The target is signal peptidase I from Victivallis.

Target sequence: MNYIYHGNSMKRVFQAGDVPELREIPFHEFQRGDIVCFRRPDGAEVIHRVYHTAPEALTTWGDNNLRPDPEPVRAEWNPRLAVGFRRGGNRYALPRGHAGMRQFRFNRLRFHLRRLCGIPFRFLARGARWWGIRQLEYETFARDRHYFYRGKPIARKRKNGPLEYRRWYYRLFFFIQEDDSVSR

Starting binder sequence: SDEEEFEEFIELTLHILRDAIKNVRKLKKKDPNDPKAKPLERFIKFLLEFFRVLDNEEGIKEAEDFLQ

The predicted pose of the binder on its target:
């Protein structure tokens, strides 16, 4: 019987409706960084990342969850390895081990960066505003001001438009003042 | 790809840390009591916590070495 992904705990890996491809493996062969699907005693089916392994227990963590799962996964929960998934007729592989941990760390970064964006960004950057302006170089090109940091494009400001960062997270580190647009 | 974006982001934040450290040292060399140094040092402390979340040993070491 195919498991169909739903929920938000692994949202950075799966989308609703994805069908994980599951493989039974010996319990001791699970590695830190693997993705495991298991059935809890309350009947819930869960698919999360293996964060820690022990002879009779797996500590699991949803990539998009604040905290690790409170209860370790036991062999009798029938844990199965997710080796890939299907989406819209396409098949995708999932990384294991060290590569799986890289994916996990990236998803933890995304999780924390989005939480940081919920904090008053202006407050965090208040004392470093002057520094951020001084670190950027810019060029005016056809009425657009393009901002660069060490040659990397960071943001663009159209004369009559809002400041647009090339990546949403650049605003955590670069504090570009909107000159005339703020006054008007 | 996500992997390229992640590596690019890490490289960028390391450069930001190094530039911030350089600027604090420059400020204090001109005026040991420069009022701009303290806020920038707080920003470096923020970057240290950020690198701890990332488990980035290079960023952690460089920030810790500067802060003490």
């Amino acid at each position: 019987m195919n498991y169909i992904y739903h929920g938000n705990s692994m949202k950075r890996v799966f989308q609703a409706g994805d069908v994980p491809e599951l493989r039974e493996i010996p319990f001791h062969e699970f590695q830190r960084g693997d993705i495991v699907c298991f059935r809890r005693p309350d009947g819930a089916e869960v698919i999360h990342r293996v964060y820690h392994t022990a002879p009779e227990a797996l500590t699991t963590w949803g990539d998009n969850n604040l905290r690790p799962d409170p209860e370790p996964v036991r062999a009798e929960w029938n844990p199965r390895l997710a080796v890939g998934f299907r989406r819209g007729g396409n098949r995708y592989a999932l990384p294991r081990g060290h590569a799986g941990m890289r994916q996990f760390r990236f998803n933890r970064l995304r999780f924390h960066l989005r939480r940081l964006c919920g904090i008053p960004f202006r407050f965090l950057a208040r004392g470093a505003r002057w520094w951020g302006i001084r670190q950027l170089e810019y060029e005016t090109f056809a009425r657009d001001r393009h901002y660069f940091y060490r040659g990397k494009p960071i943001a663009r400001k159209r004369k009559n438009g809002p400041l647009e960062y090339r990546r949403w997270y650049y605003r955590l580190f670069f504090f570009i003042q909107e000159d005339d647009s703020v006054s008007r | 790809s996500d992997e390229e974006e992640f590596e690019e982001f890490i490289e960028l934040t390391l450069h930001i840390l190094r530039d911030a450290i350089k600027n604090v040292r420059k400020l204090k060399k001109k005026d040991p009591n420069d009022p701009k140094a303290k806020p920038l040092e707080r920003f470096i402390k923020f970057l240290l916590e950020f690198f701890r979340v990332l488990d980035n040993e290079e960023g952690i070491k460089e920030a810790e070495d500067f802060l003490q």

All structures here, and all judgments of whether binding rises, falls or holds, are computed rather than measured.

## Variant 1

We begin with E5V and L54M in the binder, and the variant ranks lower than the starting design. E5, on the first helix, had rested against target Y169, and L54, on the second, against target L109. The variant cannot be placed reliably on the target, and we cannot tell which substitution is responsible. The start remains the current lead.

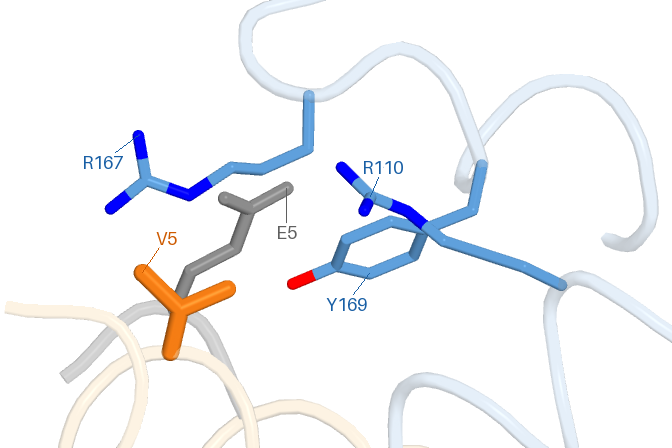
E5V, with the old side chain in gray, the new one in orange, and target R110, R167 and Y169 in blue. These views use one predicted model apiece and draw its polar contacts as dashes; some don't hold up in repeat predictions, and the text doesn't count them.

## Variant 2

D2Y, A20E and L40V together come out behind in the prediction. No dependable complex emerges, so we reason from the old contacts. Tyrosine cannot keep D2's salt bridge to target R110, glutamate brings charge where A20 met target W131, and valine shortens a side chain that touched target W130 and W131. Any of these could hurt.

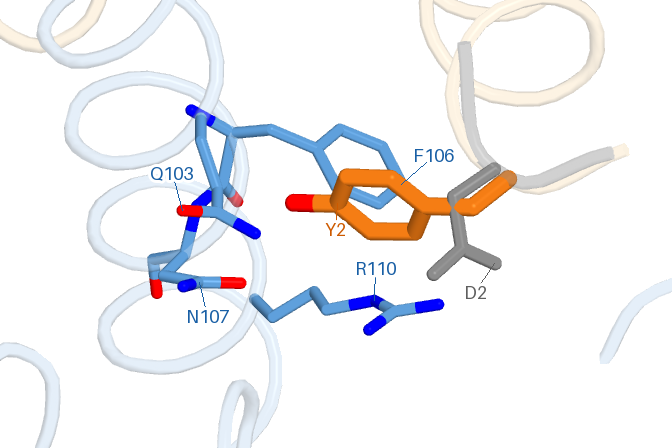
D2Y, laid onto the earlier pose, with target Q103, F106 and R110.

## Variant 3

E49W, on its own, ranks higher. The glutamate, on the binder's second helix, had no lasting contact, whereas tryptophan lies against L109, H112, L113 and L116 along a target helix. A broad aromatic ring probably suits this leucine-rich surface better than a carboxylate does. This variant becomes the current lead.

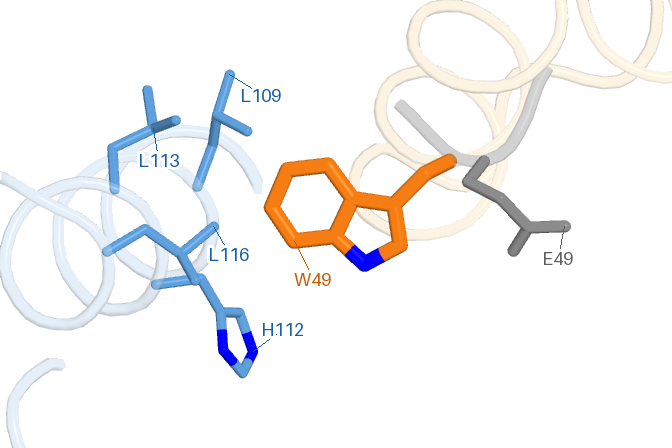
E49W with target L109, H112, L113 and L116.

## Variant 4

With F9S and F50L, the design ranks far lower. Both binder phenylalanines had touched target L109 and F173, one from each helix, and F9 also reached target F106 and Y169. The variant's position is now uncertain. Losing both rings plausibly hollows out a hydrophobic cluster, though we cannot separate their effects.

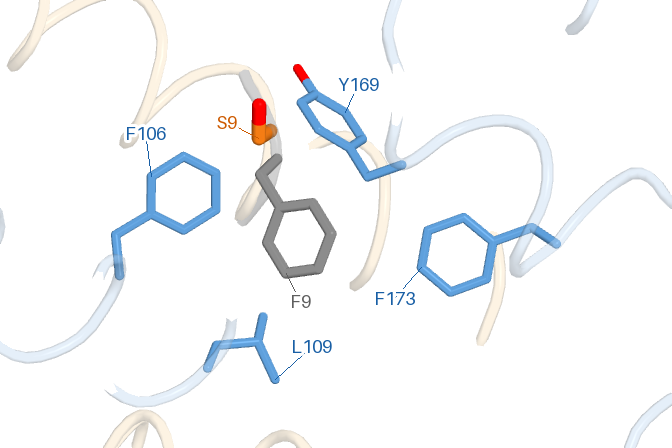
F9S, superimposed on the earlier pose, with target F106, L109, Y169 and F173.

## Variant 5

Pairing F43D with L54Y puts the variant far behind in the prediction, without a trustworthy binding arrangement. Binder F43 had sat against target A128, W131 and F173, and L54 against target R105, F106 and L109. Burying aspartate among nonpolar groups is likely to be costly, but the tyrosine may contribute too.

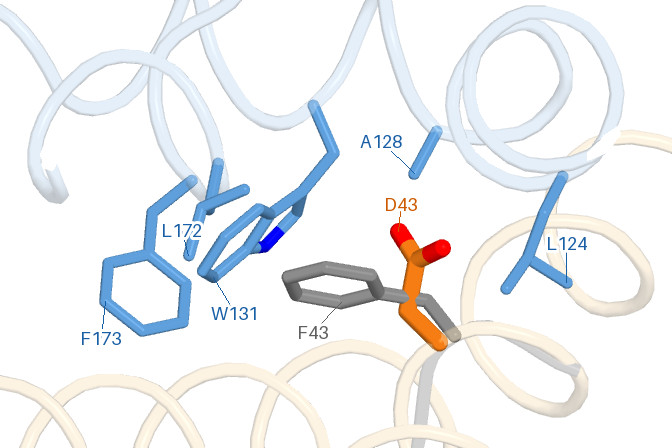
F43D, laid onto the earlier pose, with target A128, W131 and F173.

## Variant 6

Next come N23M and F50I, which rank higher. Binder N23 touched target W131, and the longer, less polar methionine reaches W130 as well. Isoleucine at 50 keeps target L109 but gives up L113, L172 and F173. Better coverage of the tryptophans may outweigh that loss, although neither substitution is tested alone. Both join W49 in the current lead.

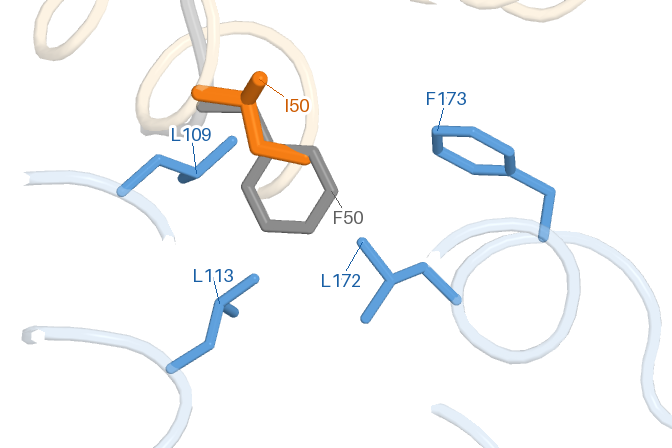
F50I with target L109, L113, L172 and F173.

## Variant 7

L54F ranks about level with the current lead. Phenylalanine meets the same target residues as leucine: R105, F106 and L109. Some contacts shift elsewhere, but the larger ring seems to add little here, so we keep L54.

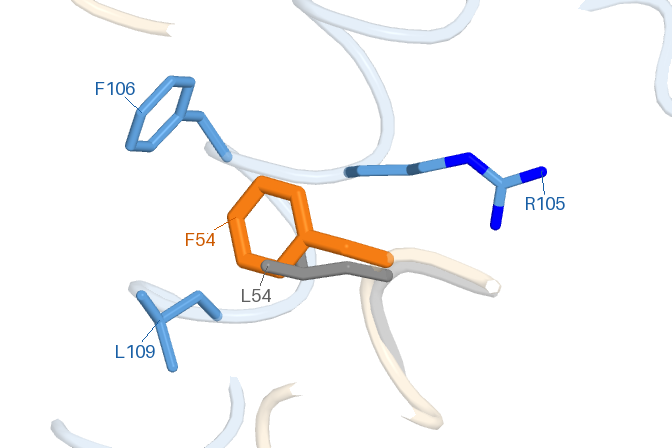
L54F with target R105, F106 and L109.

## Variant 8

The charge reversal E3R leaves the ranking essentially unchanged. Binder E3 had formed a salt bridge with target R102, and arginine now sets a positive charge beside it. We might expect a penalty, so the result suggests that this pairing at the helix's tip matters little. E3 stays.

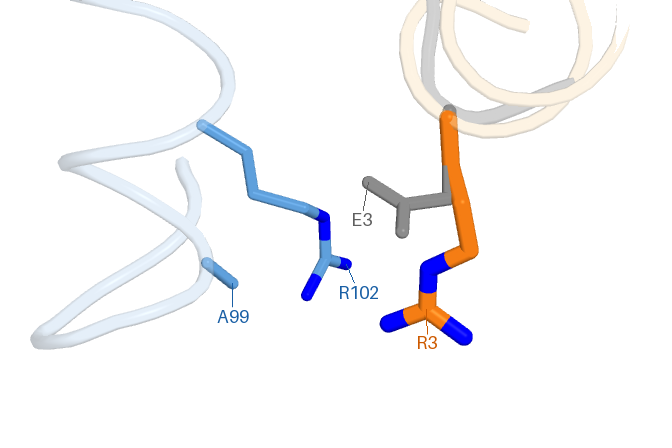
E3R with target A99 and R102.

## Variant 9

W49H comes out behind in the prediction. In the current lead, the tryptophan covers target L109, H112 and L113, while histidine only grazes target H112 and L116. The smaller, more polar ring apparently cannot cover the leucine surface as well. We retain W49.

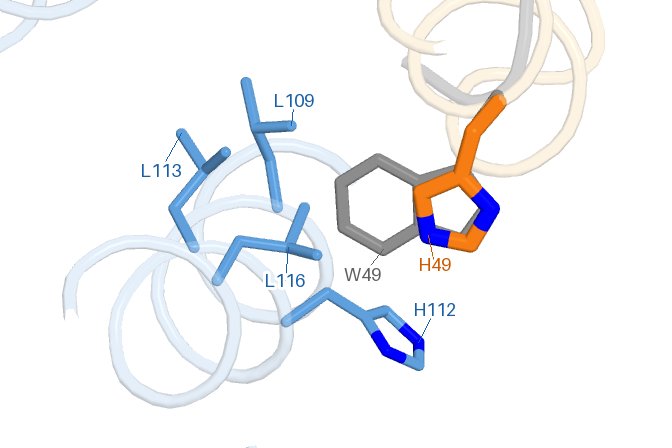
W49H with target L109, H112, L113 and L116.

## Variant 10

Combining L12K, D19K and V53Y gives a variant that ranks far lower and has no convincing placement. Binder L12 had nestled among target Y149, Y169, Y170, F173 and F174, probably a poor home for a charge. D19 had hydrogen-bonded to target Y149 and paired with R150, which could repel lysine. Tyrosine also adds bulk where V53 met target R108 and L109.

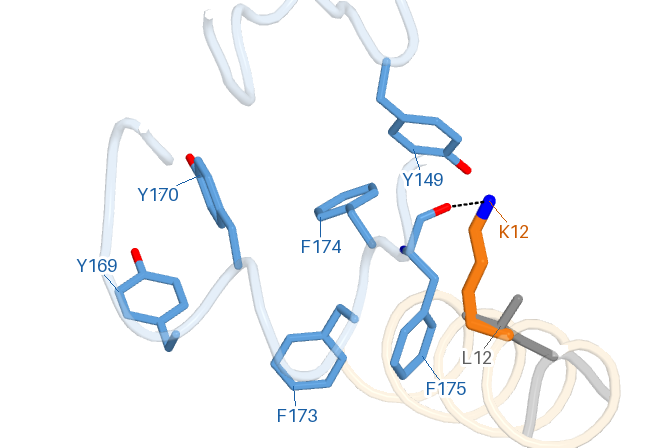
L12K with target Y149, Y169, Y170, F173 and F174.

## Variant 11

E5S, E8L and F9M come out far behind in the prediction. The complex is too uncertain to show new contacts. Previously, binder E5 hydrogen-bonded to target W168, while E8 formed a salt bridge with target K152 and hydrogen bonds with Y169 and Y170. Binder F9 lay in the cluster around target F106 and F173. The polar losses, the missing ring or both could explain the drop.

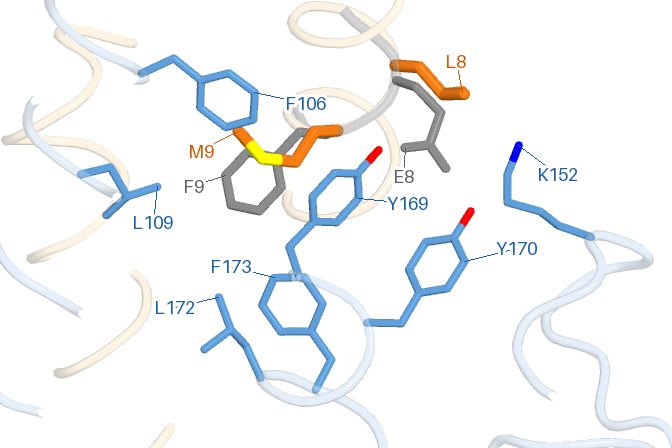
F9M and E8L, overlaid on the earlier pose, with target F106, K152, Y169, Y170 and F173.

## Variant 12

With P39Q, the prediction is roughly a tie. Glutamine keeps the proline's contact with target G127 and adds a hydrogen bond to target W130. That bond may simply replace one with water, bringing little net benefit. The current lead is unchanged.

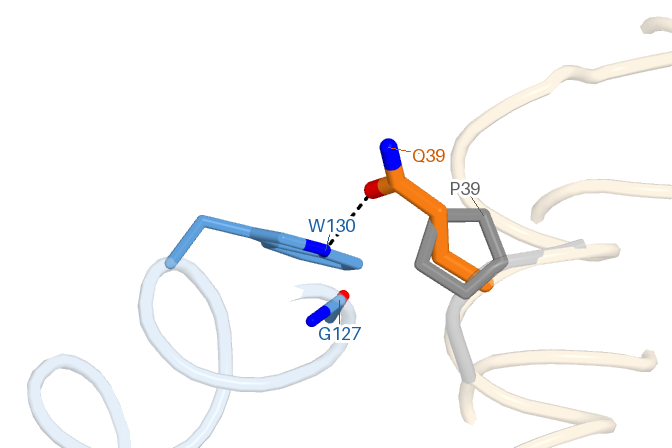
P39Q with target G127 and W130.

## Variant 13

At the same position, P39A ranks higher. Alanine touches target G127 just as proline did, so the local contacts do not explain the gain. Alanine favors helices more than proline or glutamine does, which may help. Farther away, binder D2 and E5 gain salt bridges to target R110 and R167, while E8 loses its bridge to target K152. We carry A39 forward.

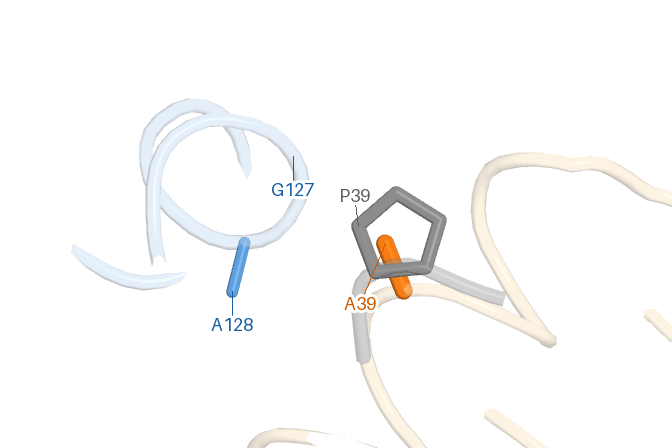
P39A with target G127 and A128.

## Variant 14

The variant carrying A20T, A39Q and L40R ranks far lower. Threonine loses A20's contact with target W131, and glutamine only brushes target G127, W130 and W131. Arginine still touches W131, as L40 did, and hydrogen-bonds to the target backbone at W130. Since glutamine at 39 earlier matched proline, suspicion falls mainly on the polar groups at 20 and 40, though neither is isolated.

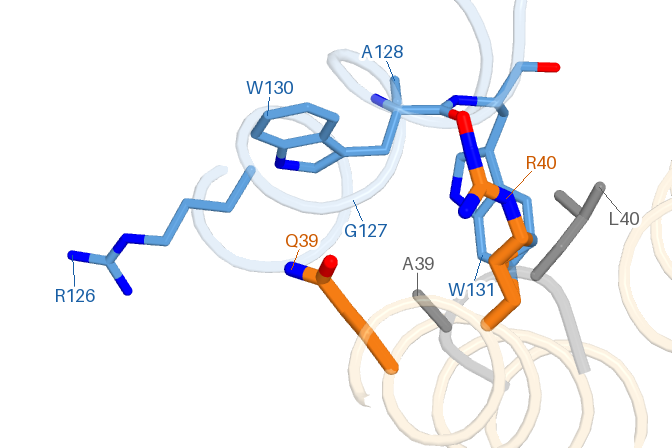
L40R and A39Q with target G127, W130 and W131.

## Variant 15

F43E, F46L and W49Y leave the design behind in the prediction. Glutamate merely skims target A128 and F173, losing F43's contacts with target W131 and F175. Leucine at 46 keeps target F121 but trades L113 and L116 for L124. Tyrosine at 49 hydrogen-bonds to target H112 but loses L109. Reduced hydrophobic coverage is a likely common thread, and none is kept.

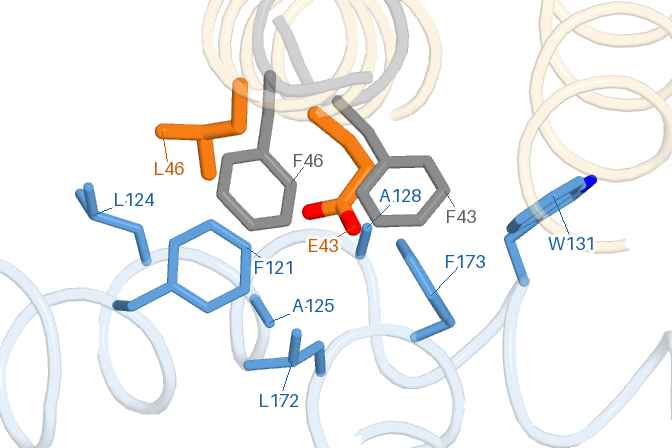
F43E and F46L with target F121, L124, A128, W131 and F173.

## Variant 16

D2I, I16L and M23W come out ahead in the prediction. Isoleucine exchanges D2's salt bridge to target R110 for contact with target Q103. Leucine preserves I16's contacts with target W131, Y149, F173 and F174. Tryptophan at 23 keeps target W130 and W131 and extends to R134. Its broader surface may help, but the credit belongs to the set, and all three are kept.

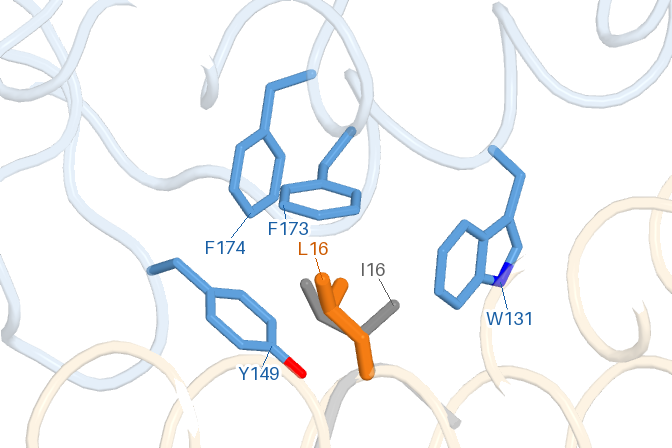
I16L with target W131, Y149, F173 and F174.

## What the target wants

That last variant is the best overall and ranks far higher than the start. It carries D2I, I16L, N23W, P39A, E49W and F50I, and its interface is predicted with confidence.

Final binder sequence: SIEEEFEEFIELTLHLLRDAIKWVRKLKKKDPNDPKAKALERFIKFLLWIFRVLDNEEGIKEAEDFLQ

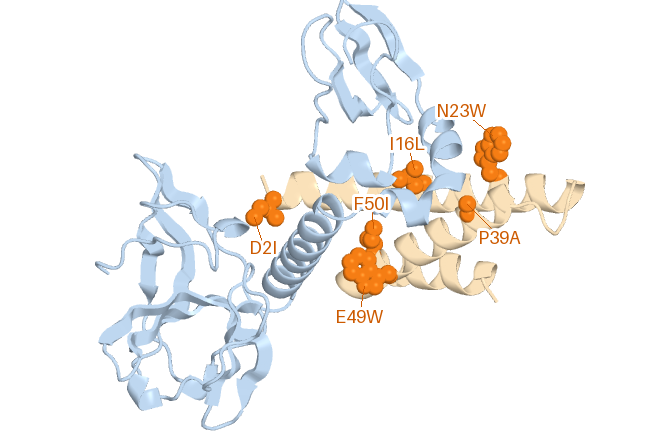
The final complex, with the target in pale blue, the binder in pale orange, and side chains that differ from the start as orange spheres.

So what do the predictions favor? They point to a broad hydrophobic face across both binder helices. F9, L12, L16 and F43 surround target F173 and its aromatic neighbors, while F46, W49 and I50 meet the target's leucine-rich helix. Tryptophan at 49 has especially direct support, outranking both glutamate and histidine in single substitutions.

Near target G127, W130 and W131, the favored binders have alanine at 20 and 39, leucine at 40 and a large hydrophobic residue at 23. Around this face, acidic binder residues E5, E8 and D19 pair with target arginines. Apart from 39, these preferences rest on combined substitutions. There is some freedom at binder position 3, which tolerates either charge, and at 54, which accepts leucine or phenylalanine.

The predictions disfavor variants that strip the rings from binder positions 9 and 43, put charge at 12, 20, 40 or 43, or remove the acids at 5, 8 and 19. They favor covering the target's nonpolar surface and keeping complementary charges around it.